# Designing a nanobody against an RsbRD N-terminal domain

The target is an RsbRD N-terminal domain-containing protein from an Acidobacteriota bacterium, and the sequence used here may be just one domain of it. The site is helical, combining target residues between R7 and E22 with F100, H103, Y104 and A107.

Target sequence: MTEEIRRLLRNGQETIVRTWTEKVTADRRIHTDESLSYLQLVDHIPQIVEELHEALGESRAEAQMIMQGREHGRQRWRQGYELKEVVRELTLLRVTLVEFIEHYRGALTPRPPEELARSFHRINVFMDDEIYRTVEAYLDASGNPQSN

Starting nanobody: QVQLVESGGGSVQAGGSLRLSCAASGRLASLGVVAWFRQAPGKERENVAVIDLILERIYYAESVKGRFTISRDNAKNTVYLQMNSLKPEDTAVYYCAADRFGSSLYTLPEAYAYWGQGTQVTVSS

Predicted structure:
Amino acid sequence: MTEEIRRLLRNGQETIVRTWTEKVTADRRIHTDESLSYLQLVDHIPQIVEELHEALGESRAEAQMIMQGREHGRQRWRQGYELKEVVRELTLLRVTLVEFIEHYRGALTPRPPEELARSFHRINVFMDDEIYRTVEAYLDASGNPQSN
Amino acid sequence: QVQLVESGGGSVQAGGSLRLSCAASGRLASLGVVAWFRQAPGKERENVAVIDLILERIYYAESVKGRFTISRDNAKNTVYLQMNSLKPEDTAVYYCAADRFGSSLYTLPEAYAYWGQGTQVTVSS
């Protein structure tokens, strides 16, 4: 189960990021993206998806490589995002990931339902941690303007 | 948006070969599935071959199995249809189609958001 999901994420990384971009640009609660190029908009999102792929591996990426969420949080502060916009776009990433995997569920090897549920649980825990660290880094950046 | 452009069509005698190309204007890796359809005069458009880029699976219509091969070249952003042992009943306009996601309904045109304009293949006896 997990290896099949990892394969979907590896092969689908650009599909996921593109789908996420469409959700973000259509979302009425996010406005700061309107002034960004595609590359500026995706920022560290591709790397966060790669972190998930690694985190689902046997090694769990040798413990916590949750650095991309922190860099994303700092960059969103520099880009003038409101914090609620940053949280919203990451919740849309979680939705995108879940919908992507659910779309391909019928093509996965049949297994007890609890195996897929465990995989979704791991993905959700990962996304919760990414959101937390992104928010933490955003707040750290906004609360430390001492370079003036 | 993705634009698709077919090439490689033409006329050939029965038993001959042609290779169709489908060039994608965006990144091929952002697509989940690419397919070839064909439409003969007076007939409905029918699926010929599908390559699912996410599942890494290939499907063929029964009428072309063993004769046609679908493949991709990410470096050239292109999907190919190699058509061997061509028969007069293979005469049709061939269309490239794609979508961001694969579908269990992959033989239906409605599963595909992006379409090329088609290329004519004519097989004479």

Numbering runs sequentially along each chain, without an antibody numbering scheme. Every structure and outcome here is computed, not measured.

At the start, the binder's CDR1 loop lies against target E14 and T15. CDR2 reaches target R7, N11, F100, Y104 and A107, while CDR3 meets target T15, E22, F100, H103 and Y104.

## Candidate 1: G32L and R100Y

Together, G32L in CDR1 and R100Y in CDR3 are predicted to be severely damaging. Binder R100 packs on target T15 and forms a salt bridge with E22, which neutral tyrosine cannot replace. Leucine adds bulk where binder G32 only grazes target T15 and Y104. The variant has no reliable pose, and either mutation could be responsible.

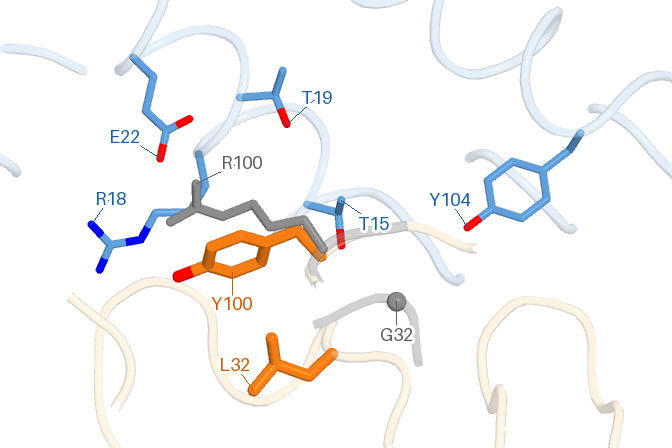
R100Y and G32L overlaid on the earlier pose near target T15, E22 and Y104, with old side chains gray, new ones orange and target residues blue. Only one of the repeated predictions is pictured each time, with dashes for its possible hydrogen bonds; some don't hold up in repeat predictions, and the text doesn't count them.

## Candidate 2: R27S, L31F, E56D and G102K

With R27S, L31F, E56D and G102K, predicted affinity falls sharply. Serine cannot keep binder R27's salt bridge to target E14, and aspartate shortens binder E56's reach toward target R7. Phenylalanine enlarges a residue that skims target T15, while lysine replaces a glycine whose backbone hydrogen-bonds to target H103 and Y104. No dependable pose emerges to separate these effects.

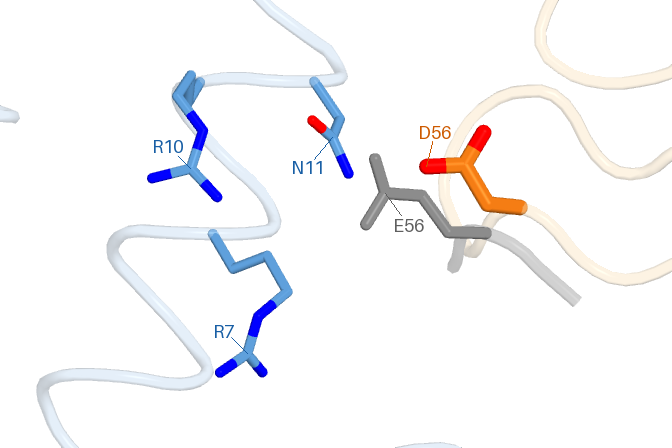
E56D with target R7, R10 and N11.

## Candidate 3: D52G and F101P

The pair D52G and F101P makes a much poorer predicted binder, with no settled pose. Binder D52 hardly meets target Y104, but binder F101 packs against target T15, F100 and H103. Proline removes that aromatic ring and constrains CDR3, while glycine may loosen CDR2.

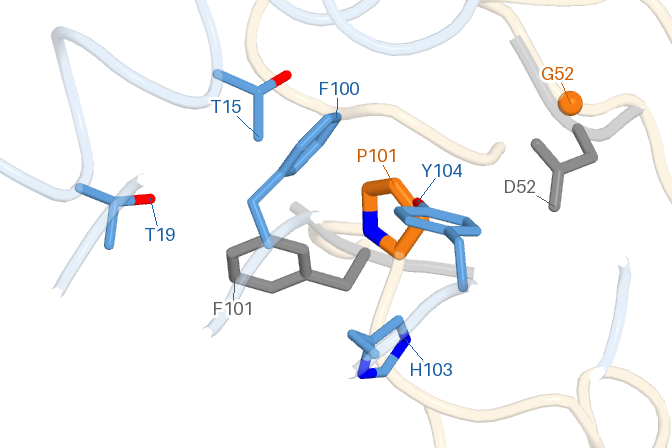
F101P and D52G overlaid on the earlier pose near target T15, F100, H103 and Y104.

## Candidate 4: G102L

G102L alone is predicted to bind far worse, and the complex cannot be modelled with confidence. Binder G102 brings its backbone close enough to hydrogen-bond with target H103 and Y104. That approach probably leaves little room for a side chain, or needs a backbone shape that favors glycine.

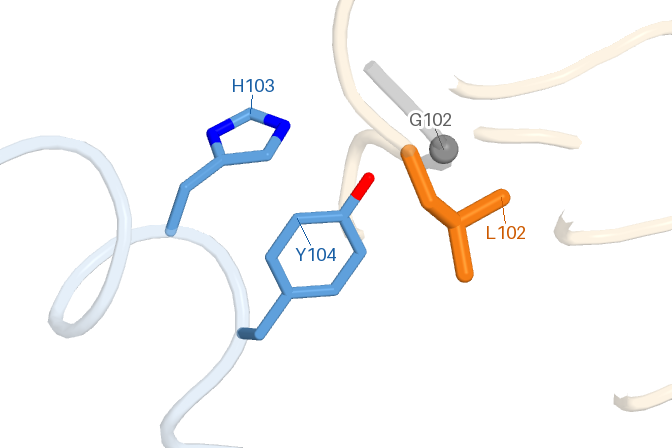
G102L with target H103 and Y104.

## Candidate 5: S104D

S104D in CDR3 is greatly inferior by the score and yields no reliable pose. Binder S104 has no lasting contact with the target, so the contacts do not explain this. The added negative charge might disturb the loop.

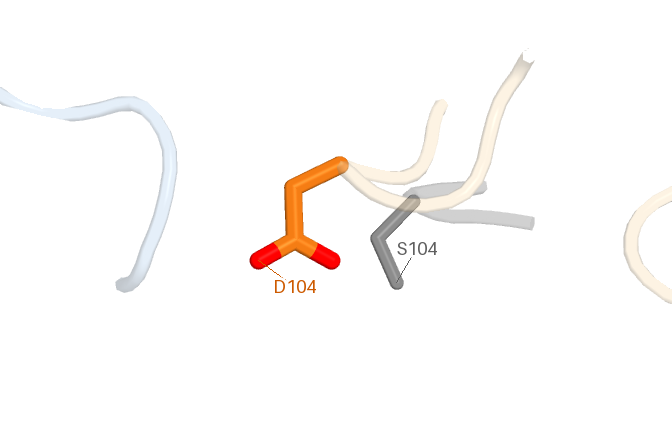
S104D, with no target residue close enough to draw.

## Candidate 6: E56F

Predicted affinity drops steeply with E56F in CDR2. Binder E56 forms a salt bridge with target R7 and packs on N11. Phenylalanine offers these polar neighbors a bulky, uncharged ring, which may be why no convincing pose remains.

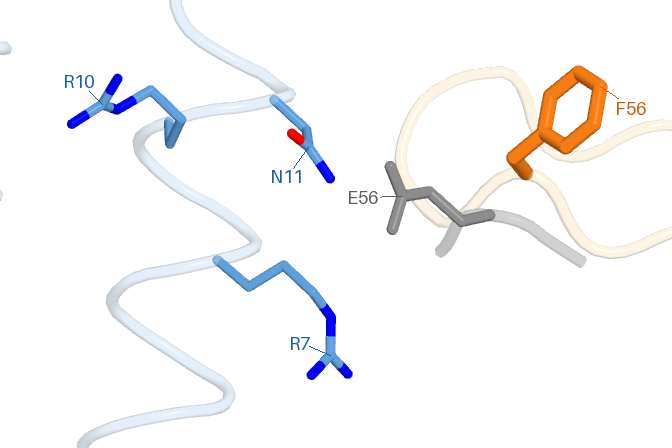
E56F with target R7, R10 and N11.

## Candidate 7: R27L and D52N

Combining R27L with D52N is predicted to be highly damaging and leaves the pose uncertain. Leucine gives up binder R27's salt bridge to target E14, and asparagine removes the charge from binder D52, at the fringe of target Y104. Both positions have changed in earlier candidates with similar results, but never alone.

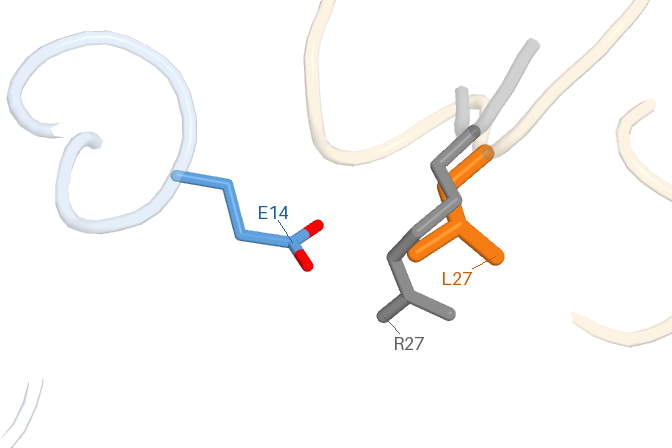
R27L overlaid on the earlier pose beside target E14.

## Candidate 8: L53Q and F101M

L53Q with F101M is predicted to bind better, and this becomes the best design so far. Binder Q53 only brushes target N11, as leucine did. Binder M101 keeps the packing on target F100 and H103 and trades T15 for Y104, suggesting that flexible methionine fits well among these rings.

Elsewhere, binder S30 gains packing on target R18 and binder R100 on target T19, while binder R27 stops packing on target E14. Neither mutation can take sole credit.

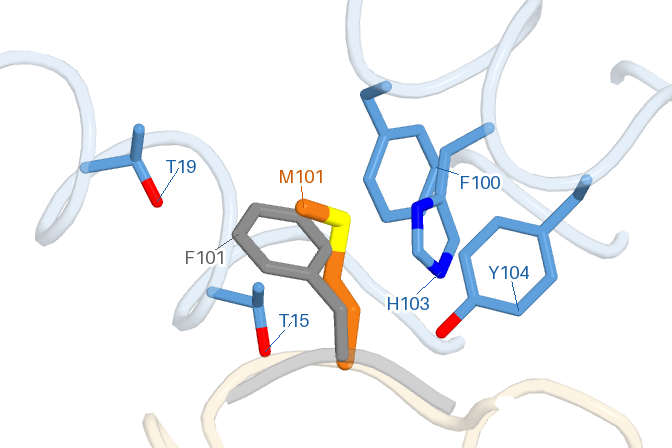
F101M with target T15, F100, H103 and Y104.

## Candidate 9: I54L

I54L in CDR2 gives a far poorer predicted binder. Leucine keeps the backbone hydrogen bond to target N11 and the packing on G12, F100 and Y104, but shifts its packing from T15 to N11.

Binder D52 gains a hydrogen bond and packing with target Y104, and binder L55 reaches target E4. However, binder A29 and S30 leave target E14, and S30 loses its backbone hydrogen bond to target T15. Moving one methyl group seems to reseat the nanobody at CDR1's expense.

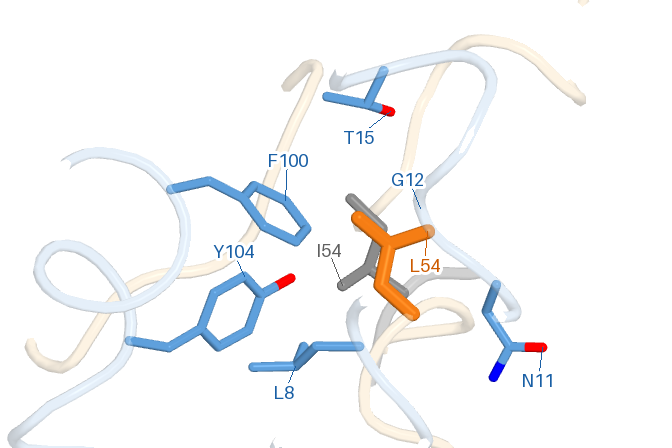
I54L with target N11, G12, T15, F100 and Y104.

## Candidate 10: V33I

V33I in CDR1 is predicted to be advantageous and joins L53Q and F101M in the best design so far. Neither residue touches the target consistently, and binder R100 loses its packing on target T19, so the contacts do not explain the gain. The larger side chain may support the loops from within.

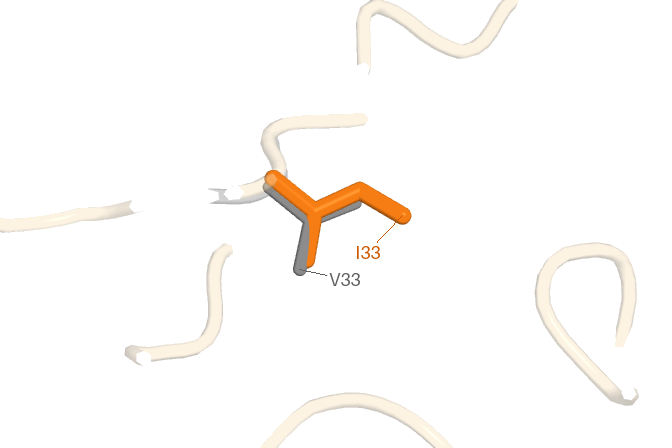
V33I, with no target residue within drawing range.

## Candidate 11: S30P and G32R

S30P and G32R together are predicted to bind much worse, with no trustworthy pose. Binder S30 packs on target E14 and R18 and hydrogen-bonds to T15 through its backbone, which proline would constrain. Arginine adds bulk and charge where binder G32 just skims target T15. Either could disrupt CDR1.

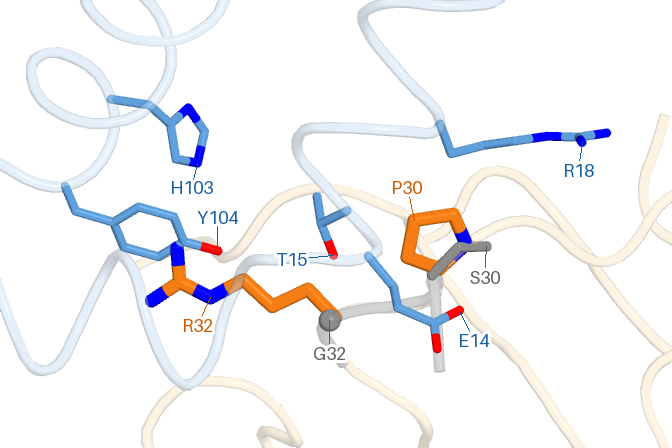
S30P and G32R overlaid on the earlier pose near target E14, T15, R18 and Y104.

## Candidate 12: L31S, I54K, L55I and G102Y

The set L31S, I54K, L55I and G102Y is far inferior by the score, and its pose is unresolved. Lysine puts a charge where binder I54 packs on target F100 and Y104, and tyrosine may crowd binder G102's approach to target H103 and Y104. The other mutations reshape binder L55, against target Y104 and A107, and shrink binder L31, near target T15. Positions 54 and 102 are plausible causes, since each has already proved sensitive alone.

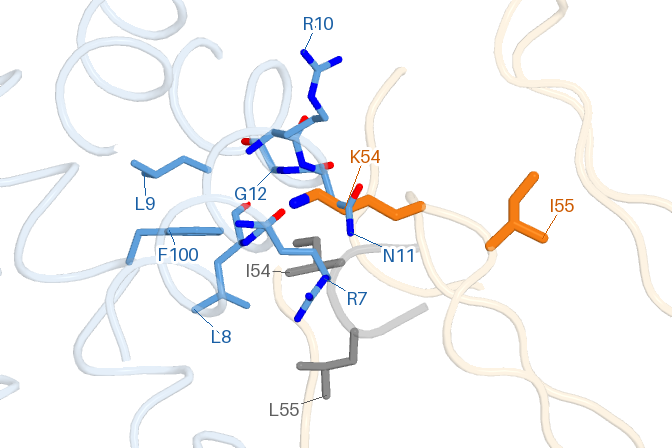
I54K and L55I overlaid on the earlier pose near target L8, N11, G12 and F100.

## Candidate 13: S103T

S103T in CDR3 is predicted to be tolerated, scoring about the same, and is not kept. Threonine lightly touches target H103, where serine had no stable contact. Binder G102 loses its hydrogen bond to target Y104, while binder R100 loses both its packing and its like-charge approach to target R18. These effects may cancel.

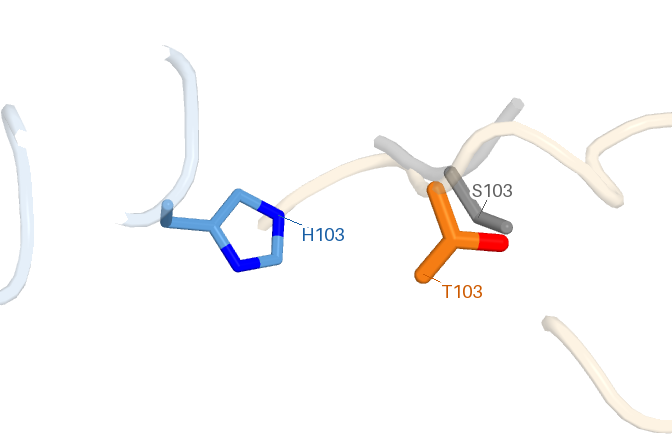
S103T with target H103.

## Candidate 14: S30P

With S30P alone, predicted affinity falls. Proline packs on target E14, T15 and R18 but loses the backbone hydrogen bond to T15, plausibly because it has no amide hydrogen to donate.

Binder R27's salt bridge and A29's packing with target E14 also disappear, as does binder I54's packing on target T15. New contacts from binder L28 to target Y38, and from binder R100 and M101 to target T15, apparently do not compensate.

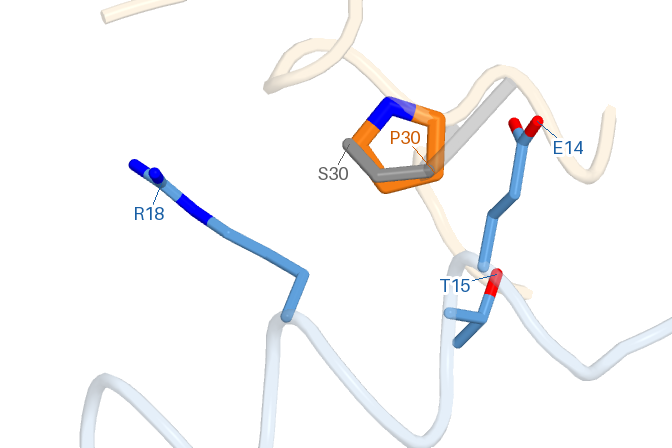
S30P with target E14, T15 and R18.

## Candidate 15: S30T, S103T, L105R and L108N

S30T, S103T, L105R and L108N make a better predicted binder, and all are carried into the best design so far. Binder T30 keeps serine's packing on target E14 and R18 and its backbone hydrogen bond to T15. Binder T103 again grazes target H103.

Binder R105 and N108 replace leucines with polar side chains, with no persistent target contact before or after. The contacts reveal no clear source for the gain, although S103T alone made little difference.

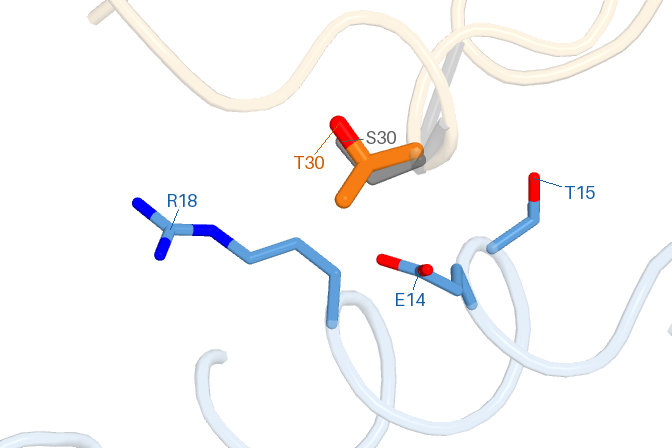
S30T with target E14, T15 and R18.

## Candidate 16: I54L

On this updated background, I54L is again predicted to bind far worse. Leucine keeps the backbone hydrogen bond to target N11 and packs on N11, F100 and Y104, but leaves G12 and T15.

Binder L55 gains packing on target L8, and binder R57 gains a salt bridge to target E4 and a hydrogen bond to the A107 backbone. Meanwhile, binder A29 leaves target E14, and binder T30 loses its hydrogen bond to target T15 and its packing on R18. Once more, CDR2's gains appear to cost CDR1 its hold.

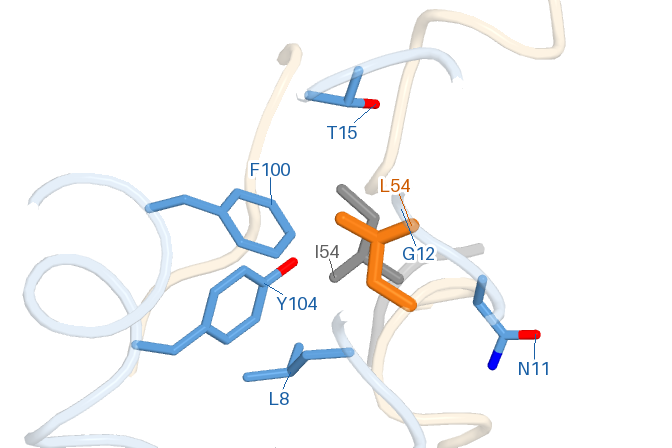
I54L with target L8, N11, G12, T15, F100 and Y104.

## What this target wants from a binder

The best design overall is candidate 15, which carries S30T, V33I, L53Q, F101M, S103T, L105R and L108N. It is predicted to bind far better than the start, with a confidently modelled interface.

Final nanobody: QVQLVESGGGSVQAGGSLRLSCAASGRLATLGIVAWFRQAPGKERENVAVIDQILERIYYAESVKGRFTISRDNAKNTVYLQMNSLKPEDTAVYYCAADRMGTSRYTNPEAYAYWGQGTQVTVSS

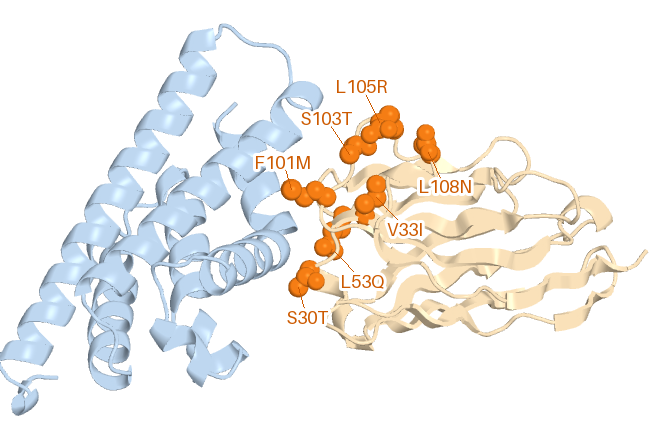
The final complex, with the target pale blue, the binder pale orange and side chains that differ from the start as orange spheres.

The predictions favor a hydrophobic center. Binder I54 packs on target G12, T15, F100 and Y104, and its branching appears to matter. Binder L55 covers target Y104 and A107, methionine suits binder position 101 against target F100, H103 and Y104, and glycine at binder position 102 bonds to target H103 through its backbone.

Around that center, the models favor complementary charges: binder E56 with target R7, binder R27 with target E14, and binder R100 with target E22, despite nearby R18. Only E56 was changed alone, so its case is strongest. Serine or threonine at binder position 30 preserves the backbone hydrogen bond to target T15, and the backbones of binder Q53 and I54 bond to target N11. Isoleucine is favored at binder position 33 even without target contact.

On the binder, the predictions argue against leucine at 54, bulk at 102, phenylalanine at 56, proline at 30 and aspartate at 104. They also disfavor gaining contacts elsewhere at the cost of CDR1's hold on target E14 and T15.